Side-chain swaps in a nanobody against a RidA family protein

An arginine on a helix of the target, a RidA family protein from Chloroflexota, stood out in a binding site otherwise rich in acidic residues. Every structure and every verdict on binding here came from a prediction of the interface, not from a measurement.

Target sequence: MAKEVVAGNPGAPFAKAIKINGLMFTSGNCAAGDGIQAQTRQVLSNLEEILQAEGSSLKDVVKATVYLTNMADFSAMNETYVEIFGDDRPARTTVGVKELARDDFLIEIDLVVAL

Starting nanobody: QVQLQESGGGLVQAGGSLRLSCAASGSIFSNHFIGWYRQAPGKQREFVAISMLRGGNYAGSVKGRFTISRDNAKNTVYLQMNSLEPEDTAVYYCNVVKDGDLYWGQGTQVTVSA

A model of the two together, with the target as the first chain:
């Protein structure tokens, strides 16, 4: 089974996503924003745009991995997350991490998607 | 700057219908989530529905009665509200996050009489 690369931005050291065997694996996504709920919505909007370009949507997600820089944000993140995923909730891992690639990022999410 | 304007509120009898609109300045809706929230007097603002890039999700209290849709060419999101109940009485607001900033409309009053 050959992997298919969804190319990242020019010069980026990673793909936007990889497709193989009926699955798509996205890179982690972060976004600037004022507070955890704004960042969560922006990250998931950016991810849905990537999925939609590949003929999929957030309804096809089977696994989400959520990285938070501060676990005190867990409840507020969940509120926004549940508004967006509704009843079609993927499997999920959520962990606290020391830091993300920029100090203003509060959340990073990557997804595994059934194609 | 993003400006949002709700319209379509009003007074309606229980069991009736209303269609709310949320219009935005600029070309923001084609790749942004648009949320609807409501606030009754003396209560906290609560989630109603969200329009994602495809489809949307709803609060449990409105599922099956409310339908969200969007017209990207008009930069507008609609909330069709059917089978209205007095408990739906509230000011309805839409919002969007763009470039990390949260923008709210000014709200439109919906009043459902028994």
């Amino acid at each position: 089974m050959a992997k298919e690369v969804v190319a990242g931005n020019p010069g980026a050291p990673f793909a936007k996503a990889i497709k193989i065997n009926g699955l798509m694996f996205t890179s982690g996504n972060c976004a600037a924003g004022d507070g955890i709920q704004a960042q969560t919505r922006q990250v998931l909007s950016n991810l849905e745009e990537i999925l939609q370009a590949e003929g999929s949507s957030l309804k096809d997600v089977v696994k989400a991995t959520v990285y938070l820089t501060n676990m005190a944000d867990f409840s507020a993140m969940n509120e926004t997350y549940v508004e967006i995923f509704g009843d079609d909730r993927p499997a999920r891992t959520t962990v606290g991490v020391k830091e993300l690639a920029r100090d203003d990022f509060l959340i990073e999410i990557d997804l595994v998607v059934a194609l | 700057q993003v400006q949002l304007q709700e319209s379509g509120g009003g007074l309606v009898q229980a069991g009736g219908s209303l269609r709310l609109s949320c219009a935005a300045s600029g070309s923001i809706f084609s790749n942004h989530f648009i949320g609807w929230y409501r606030q009754a007097p003396g209560k906290q603002r609560e989630f109603v529905a969200i329009s994602m890039l495809r489809g949307g999700n709803y609060a449990g209290s409105v599922k099956g009665r409310f339908t969200i849709s969007r017209d990207n060419a008009k930069n507008t999101v609609y909330l069709q509200m059917n089978s209205l109940e007095p408990e739906d009485t509230a000011v309805y607001y839409c919002n969007v996050v763009k470039d990390g900033d949260l923008y709210w409309g000014q709200g439109t009053q919906v009043t459902v009489s028994a």

Numbering runs sequentially along each chain and follows no antibody scheme. The arginine, R41, shared its helix with A38, L44, S45, E48, E49 and Q52. Another helix supplied E83 and I84, and loops added D34, G86 and D87.

In the starting model, the binder's Y37 and N95 hydrogen-bonded to R41, while its F33 and V97 packed against that arginine. Binder framework residues also reached the target, with Y37 and F47 resting on E83 and K63 forming a salt bridge with D87. Each trial altered the running best and was compared with it.

The first trial made the swap M52L in CDR2, and predicted binding was stronger. Methionine had packed against the target's I84, and leucine did the same. The contacts did not explain the gain, though a less flexible hydrophobic side chain may settle against isoleucine at a lower cost. L52 was carried forward.

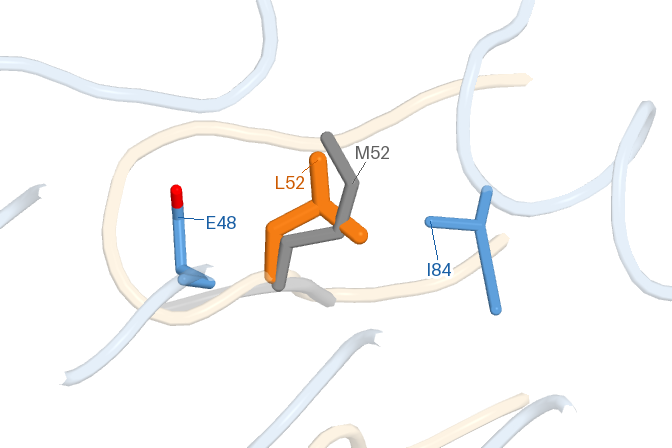
M52L near the target's E48 and I84, with the old side chain in gray, the new one in orange and target residues in blue. Dashes in these pictures mark polar contacts in a single prediction; only those that persist from model to model count as bonds in the text.

Trial 2 combined N31E and H32N in CDR1 with N95E in CDR3. The modelled interface deteriorated sharply, and no reliable pose emerged. Previously, the backbone of N31 had bonded to the target's S45, H32 had grazed that serine, and N95 had bonded to R41. Adding acids to face an acidic surface may have caused repulsion, but no single swap could be blamed. All three were dropped.

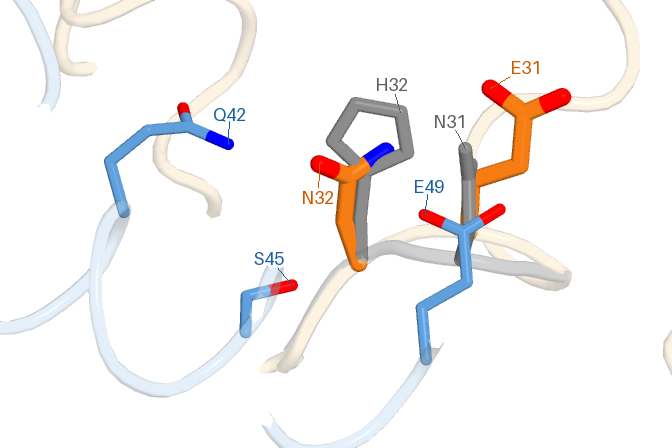
N31E and H32N beside the target's Q42, S45 and E49.

With R54Q in CDR2 and V97E in CDR3, trial 3 ranked far worse. R54 had lain against the target's Q52 and bonded to the backbone of its S56, while V97 had covered A38 and R41. The nanobody now adopted a different pose, with Q54 on the target's A101 and E97 against its G8, N9 and K16, forming a salt bridge to the lysine. A glutamate might have seemed a natural partner for R41, but that pairing did not appear. The running best stayed.

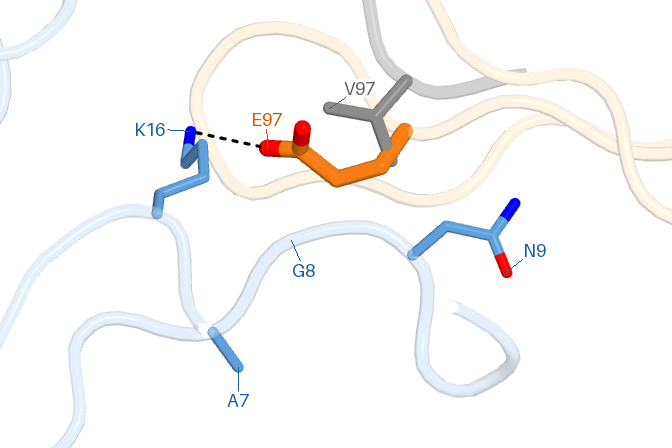
V97E with the target's A7, G8, N9 and K16, the old binder laid onto the new pose.

Trial 4 tested N95Q and G100N, both in CDR3, and was strongly disfavored by the calculation. N95 had bonded to the target's R41, and the backbone of G100 to its Q42 and the backbone of its D34. The variant could not be placed with confidence. A longer amide may have overshot the arginine, or the loop may have needed glycine's flexibility. Neither swap was kept.

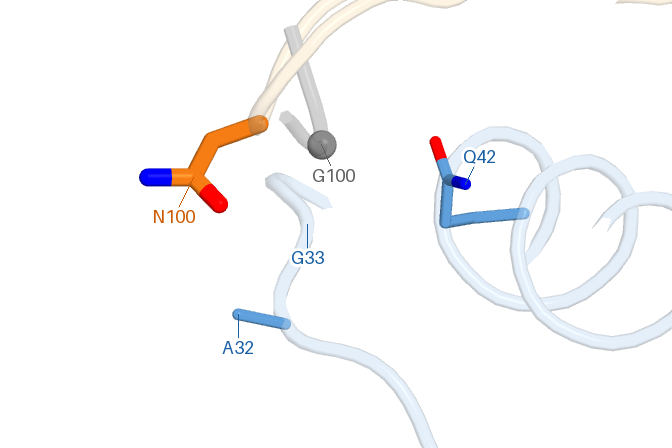
G100N near the target's A32, G33 and Q42.

Trial 5 brought N31K and F33Y into CDR1, and predicted affinity was higher. K31 traded the backbone bond to the target's S45 for packing and a salt bridge with E49. Y33 kept phenylalanine's packing against R41, L44, S45, E48 and I84, and added hydrogen bonds to E48 and the backbone of L44, as its hydroxyl allows. Elsewhere, the backbones of the binder's L53 and R54 gained bonds to E48, while G100 lost its bond to Q42. Both swaps looked chemically suited to the helix, so the credit could not be divided. This became the running best.

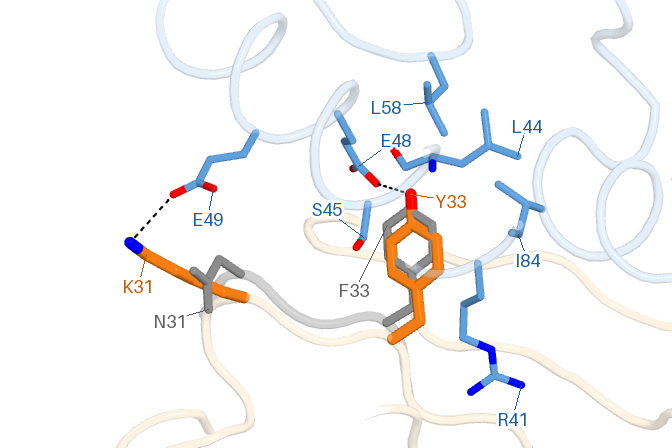
F33Y and N31K among the target's R41, L44, S45, E48, E49 and I84.

Y33E and L52F followed in trial 6, where predicted binding was much weaker and no dependable pose was found. Y33 had spanned both target helices, and L52 had rested on the target's I84. Replacing the ring with an acid near E48 plausibly cost packing and added repulsion, although the bulkier F52 may have contributed. The pair was discarded.

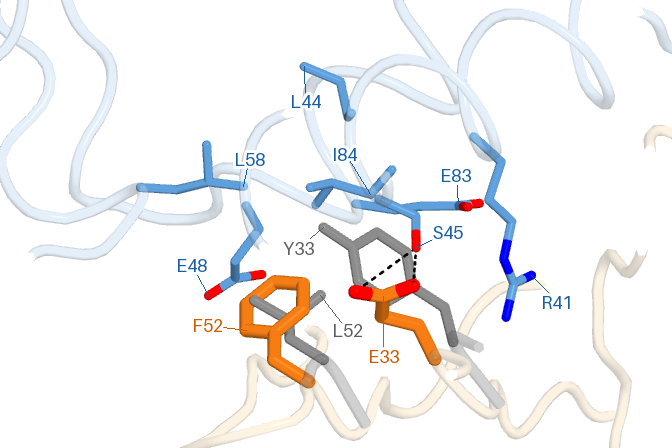
Y33E and L52F with the target's R41, L44, S45, E48 and I84.

In trial 7, the CDR2 swap L53I left predicted affinity essentially unchanged. Like leucine, isoleucine packed against the target's E48 and E49 and bonded to E48 through its backbone. Either isomer apparently covered the nonpolar stems of these glutamates adequately. The running best retained L53.

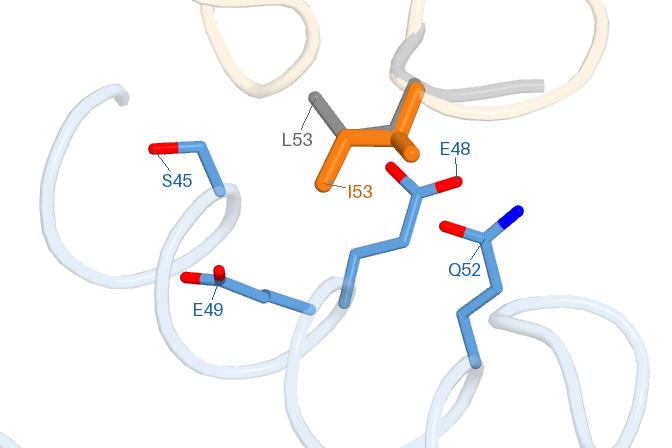
L53I beside the target's S45, E48, E49 and Q52.

Trial 8 introduced I50R and L52R into CDR2. It ranked far worse and yielded no trustworthy pose. I50 had only brushed the target's R41, E83 and I84, and L52 had packed on I84. Despite the acids nearby, long charged side chains probably fitted poorly around that hydrophobic residue. Both were set aside.

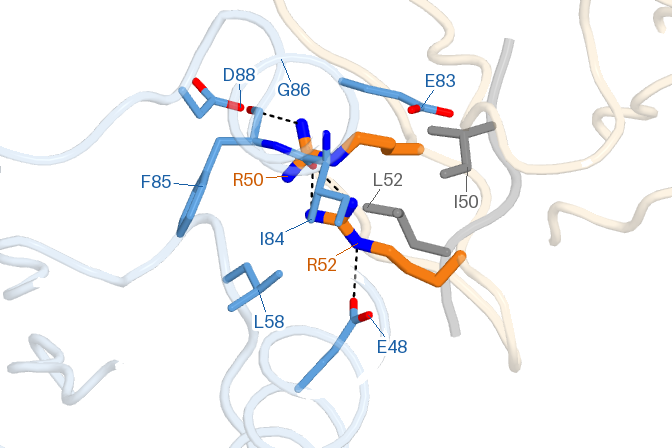
L52R and I50R near the target's E48, L58, E83 and I84.

For L53V, in trial 9, predicted affinity was lower. Valine still touched the target's E48 but met Q52 in place of E49. The backbone bonds from binder positions 53 and 54 to E48 disappeared, though G100 regained its bond to the target's Q42. Since isoleucine had been tolerated and is also branched next to the backbone, valine's smaller size was the likelier problem. Leucine stayed.

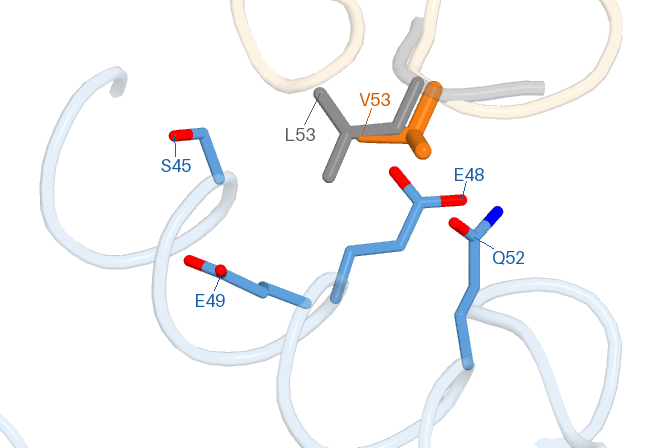
L53V with the target's S45, E48, E49 and Q52.

Trial 10 joined Y33T and L52F with V96I in CDR3, and the modelled interface deteriorated greatly, leaving no credible pose. V96 had made only glancing contact with the target's R41, and L52 had lain on I84, whereas Y33 had packed broadly and bonded to L44 and E48. Threonine is probably too short to do that job. However, both attempts to replace Y33 included L52F, so the tyrosine's loss was never isolated. Nothing was carried forward.

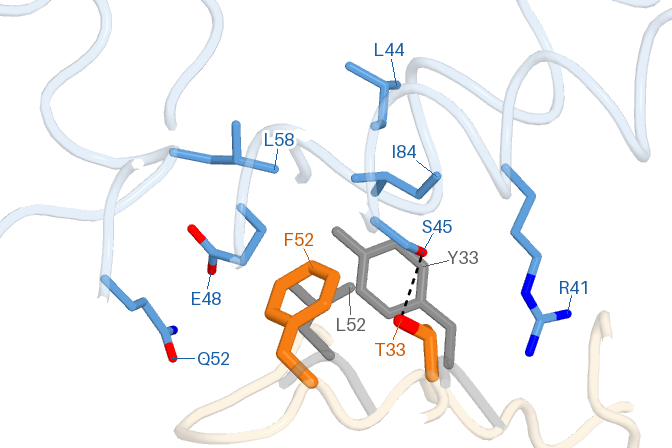
Y33T and L52F among the target's R41, L44, S45, E48 and I84.

Trial 11 paired R54K with V97P, and predicted binding was far weaker. K54 preserved the backbone bond to the target's E48. P97, however, lost valine's packing on A38 and R41 and scarcely reached Q42, while the binder's D101 came close to the like-charged D34 of the target. These shifts suggest that proline distorted CDR3, though it was not tested alone. The running best was unchanged.

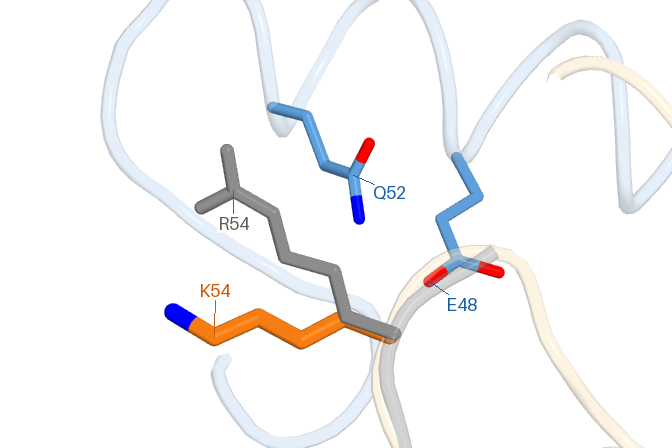
R54K next to the target's E48 and Q52.

Trial 12 made F29S in CDR1, L53I in CDR2 and D101H in CDR3, a combination favored by the calculation. Position 29 had no lasting target contact before or after, and I53 reproduced leucine's contacts. H101 hydrogen-bonded to the target's D34, where aspartate had held no steady contact. Exchanging an acid for a potential donor near D34 is an appealing explanation, especially as L53I alone had been neutral, but an indirect effect of F29S remained possible. All three swaps entered the running best.

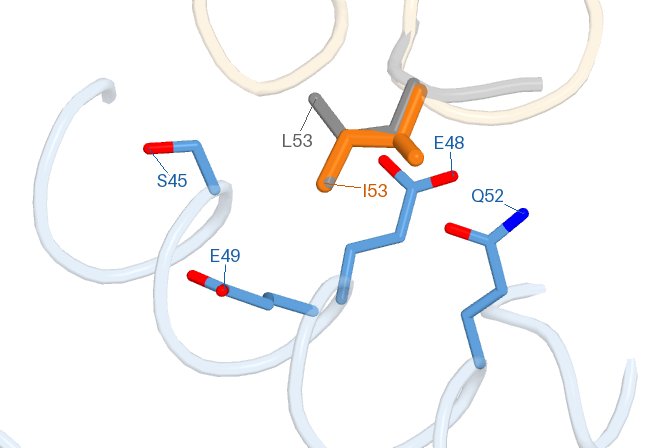
L53I against the target's S45, E48, E49 and Q52.

With L52F and R54E, trial 13 gave much lower predicted affinity. F52 left the target's I84 for S45, E48, E49 and Q52, and the backbone bond from binder position 54 moved from E48 to Q52. The binder's I53 lost its grip on E48 and Y33 its bond to L44, although K31 gained a backbone bond to S45. The larger ring, the added negative charge or both seem to have displaced CDR2. Neither was retained.

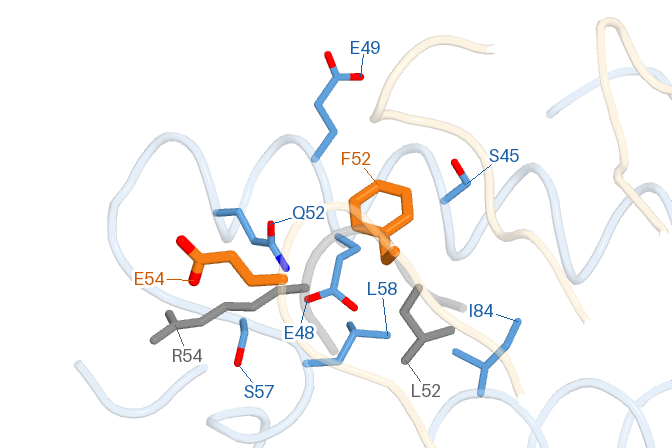
L52F and R54E near the target's E48, E49, Q52 and I84.

Trial 14 tested I50R alone. It ranked far worse, without a pose that could be trusted. Isoleucine had made only light contact with the target's R41, E83 and I84, yet this one swap was enough to upset the prediction. Arginine may have crowded the space or repelled R41, which could also account for trial 8. I50 remained.

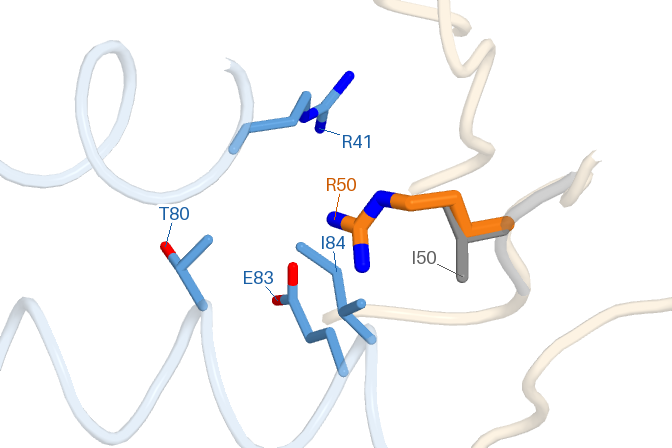
I50R with the target's R41, T80, E83 and I84, the variant laid onto the earlier design's pose.

In trial 15, G100A made predicted binding weaker. Alanine kept the backbone-to-backbone bond with the target's D34 and added packing against G33. No lost contact explained the decline; perhaps the methyl group crowded the target loop or restricted CDR3. Glycine was kept.

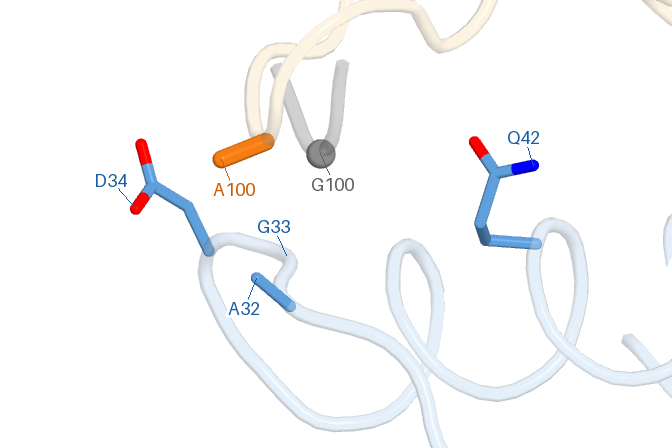
G100A beside the target's A32, G33, D34 and Q42.

Trial 16 combined L52Y and I53R and was heavily disfavored by the calculation. Y52 kept the packing on the target's I84 and added a bond to its backbone. R53 still lay on E48 and E49 and gained a salt bridge with E49 and bonds to S45, but lost the backbone bond to E48. The binder's K31 also gained a backbone bond to S45. The contacts gave no clear reason for so large a drop, a reminder that added polar bonds need not repay the cost of accommodating bigger side chains. Both swaps were dropped.

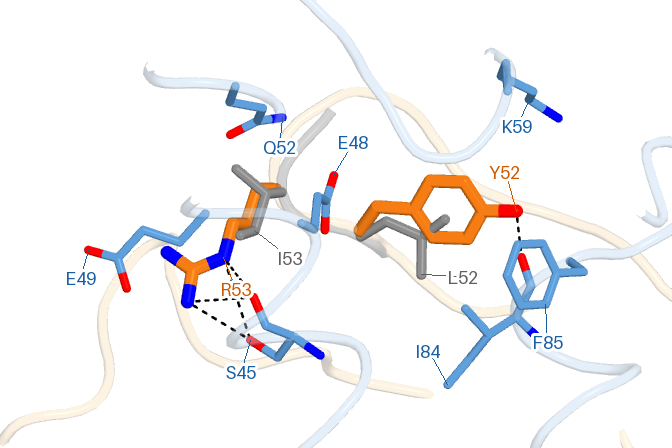
I53R and L52Y with the target's S45, E48, E49 and I84.

The best design overall was that of trial 12, carrying F29S, N31K, F33Y, M52L, L53I and D101H. It ranked far better than the start, and its interface was predicted with confidence.

Final nanobody: QVQLQESGGGLVQAGGSLRLSCAASGSISSKHYIGWYRQAPGKQREFVAISLIRGGNYAGSVKGRFTISRDNAKNTVYLQMNSLEPEDTAVYYCNVVKDGHLYWGQGTQVTVSA

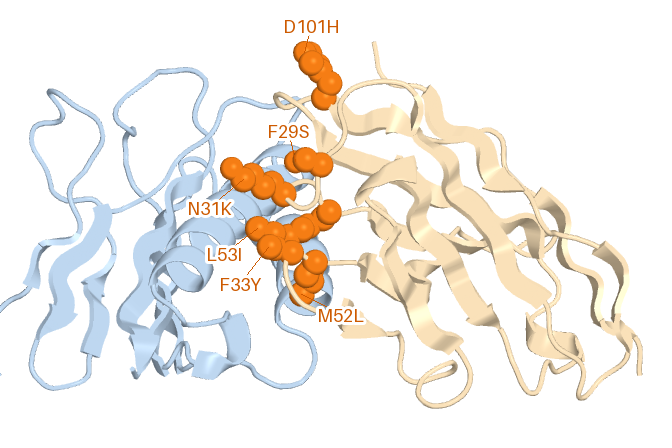
The final complex, with the target in pale blue, the binder in pale orange and side chains that differ from the start as orange spheres.

For this target, the predictions favored an aromatic residue at binder position 33, with tyrosine lying between the helices and bonding to L44 and E48, together with a lysine at 31 facing E49. In CDR2 they favored medium-sized hydrophobic side chains: isoleucine at 50, leucine at 52 against I84, and leucine or isoleucine at 53 over E48 and E49. In CDR3, the best model kept N95 and V97 at the target's R41, with glycine at 100 and histidine at 101 beside D34. The binder's Y37, F47, N57 and K63 held the target's stretch from E83 to D87, but were never varied.

The calculation disfavored arginine at binder position 50, shortening 53 to valine and enlarging G100 even to alanine. On the less certain evidence of combined swaps, it also argued against new acids on the binding face, aromatic or charged residues at 52, and replacing Y33, N95 or V97.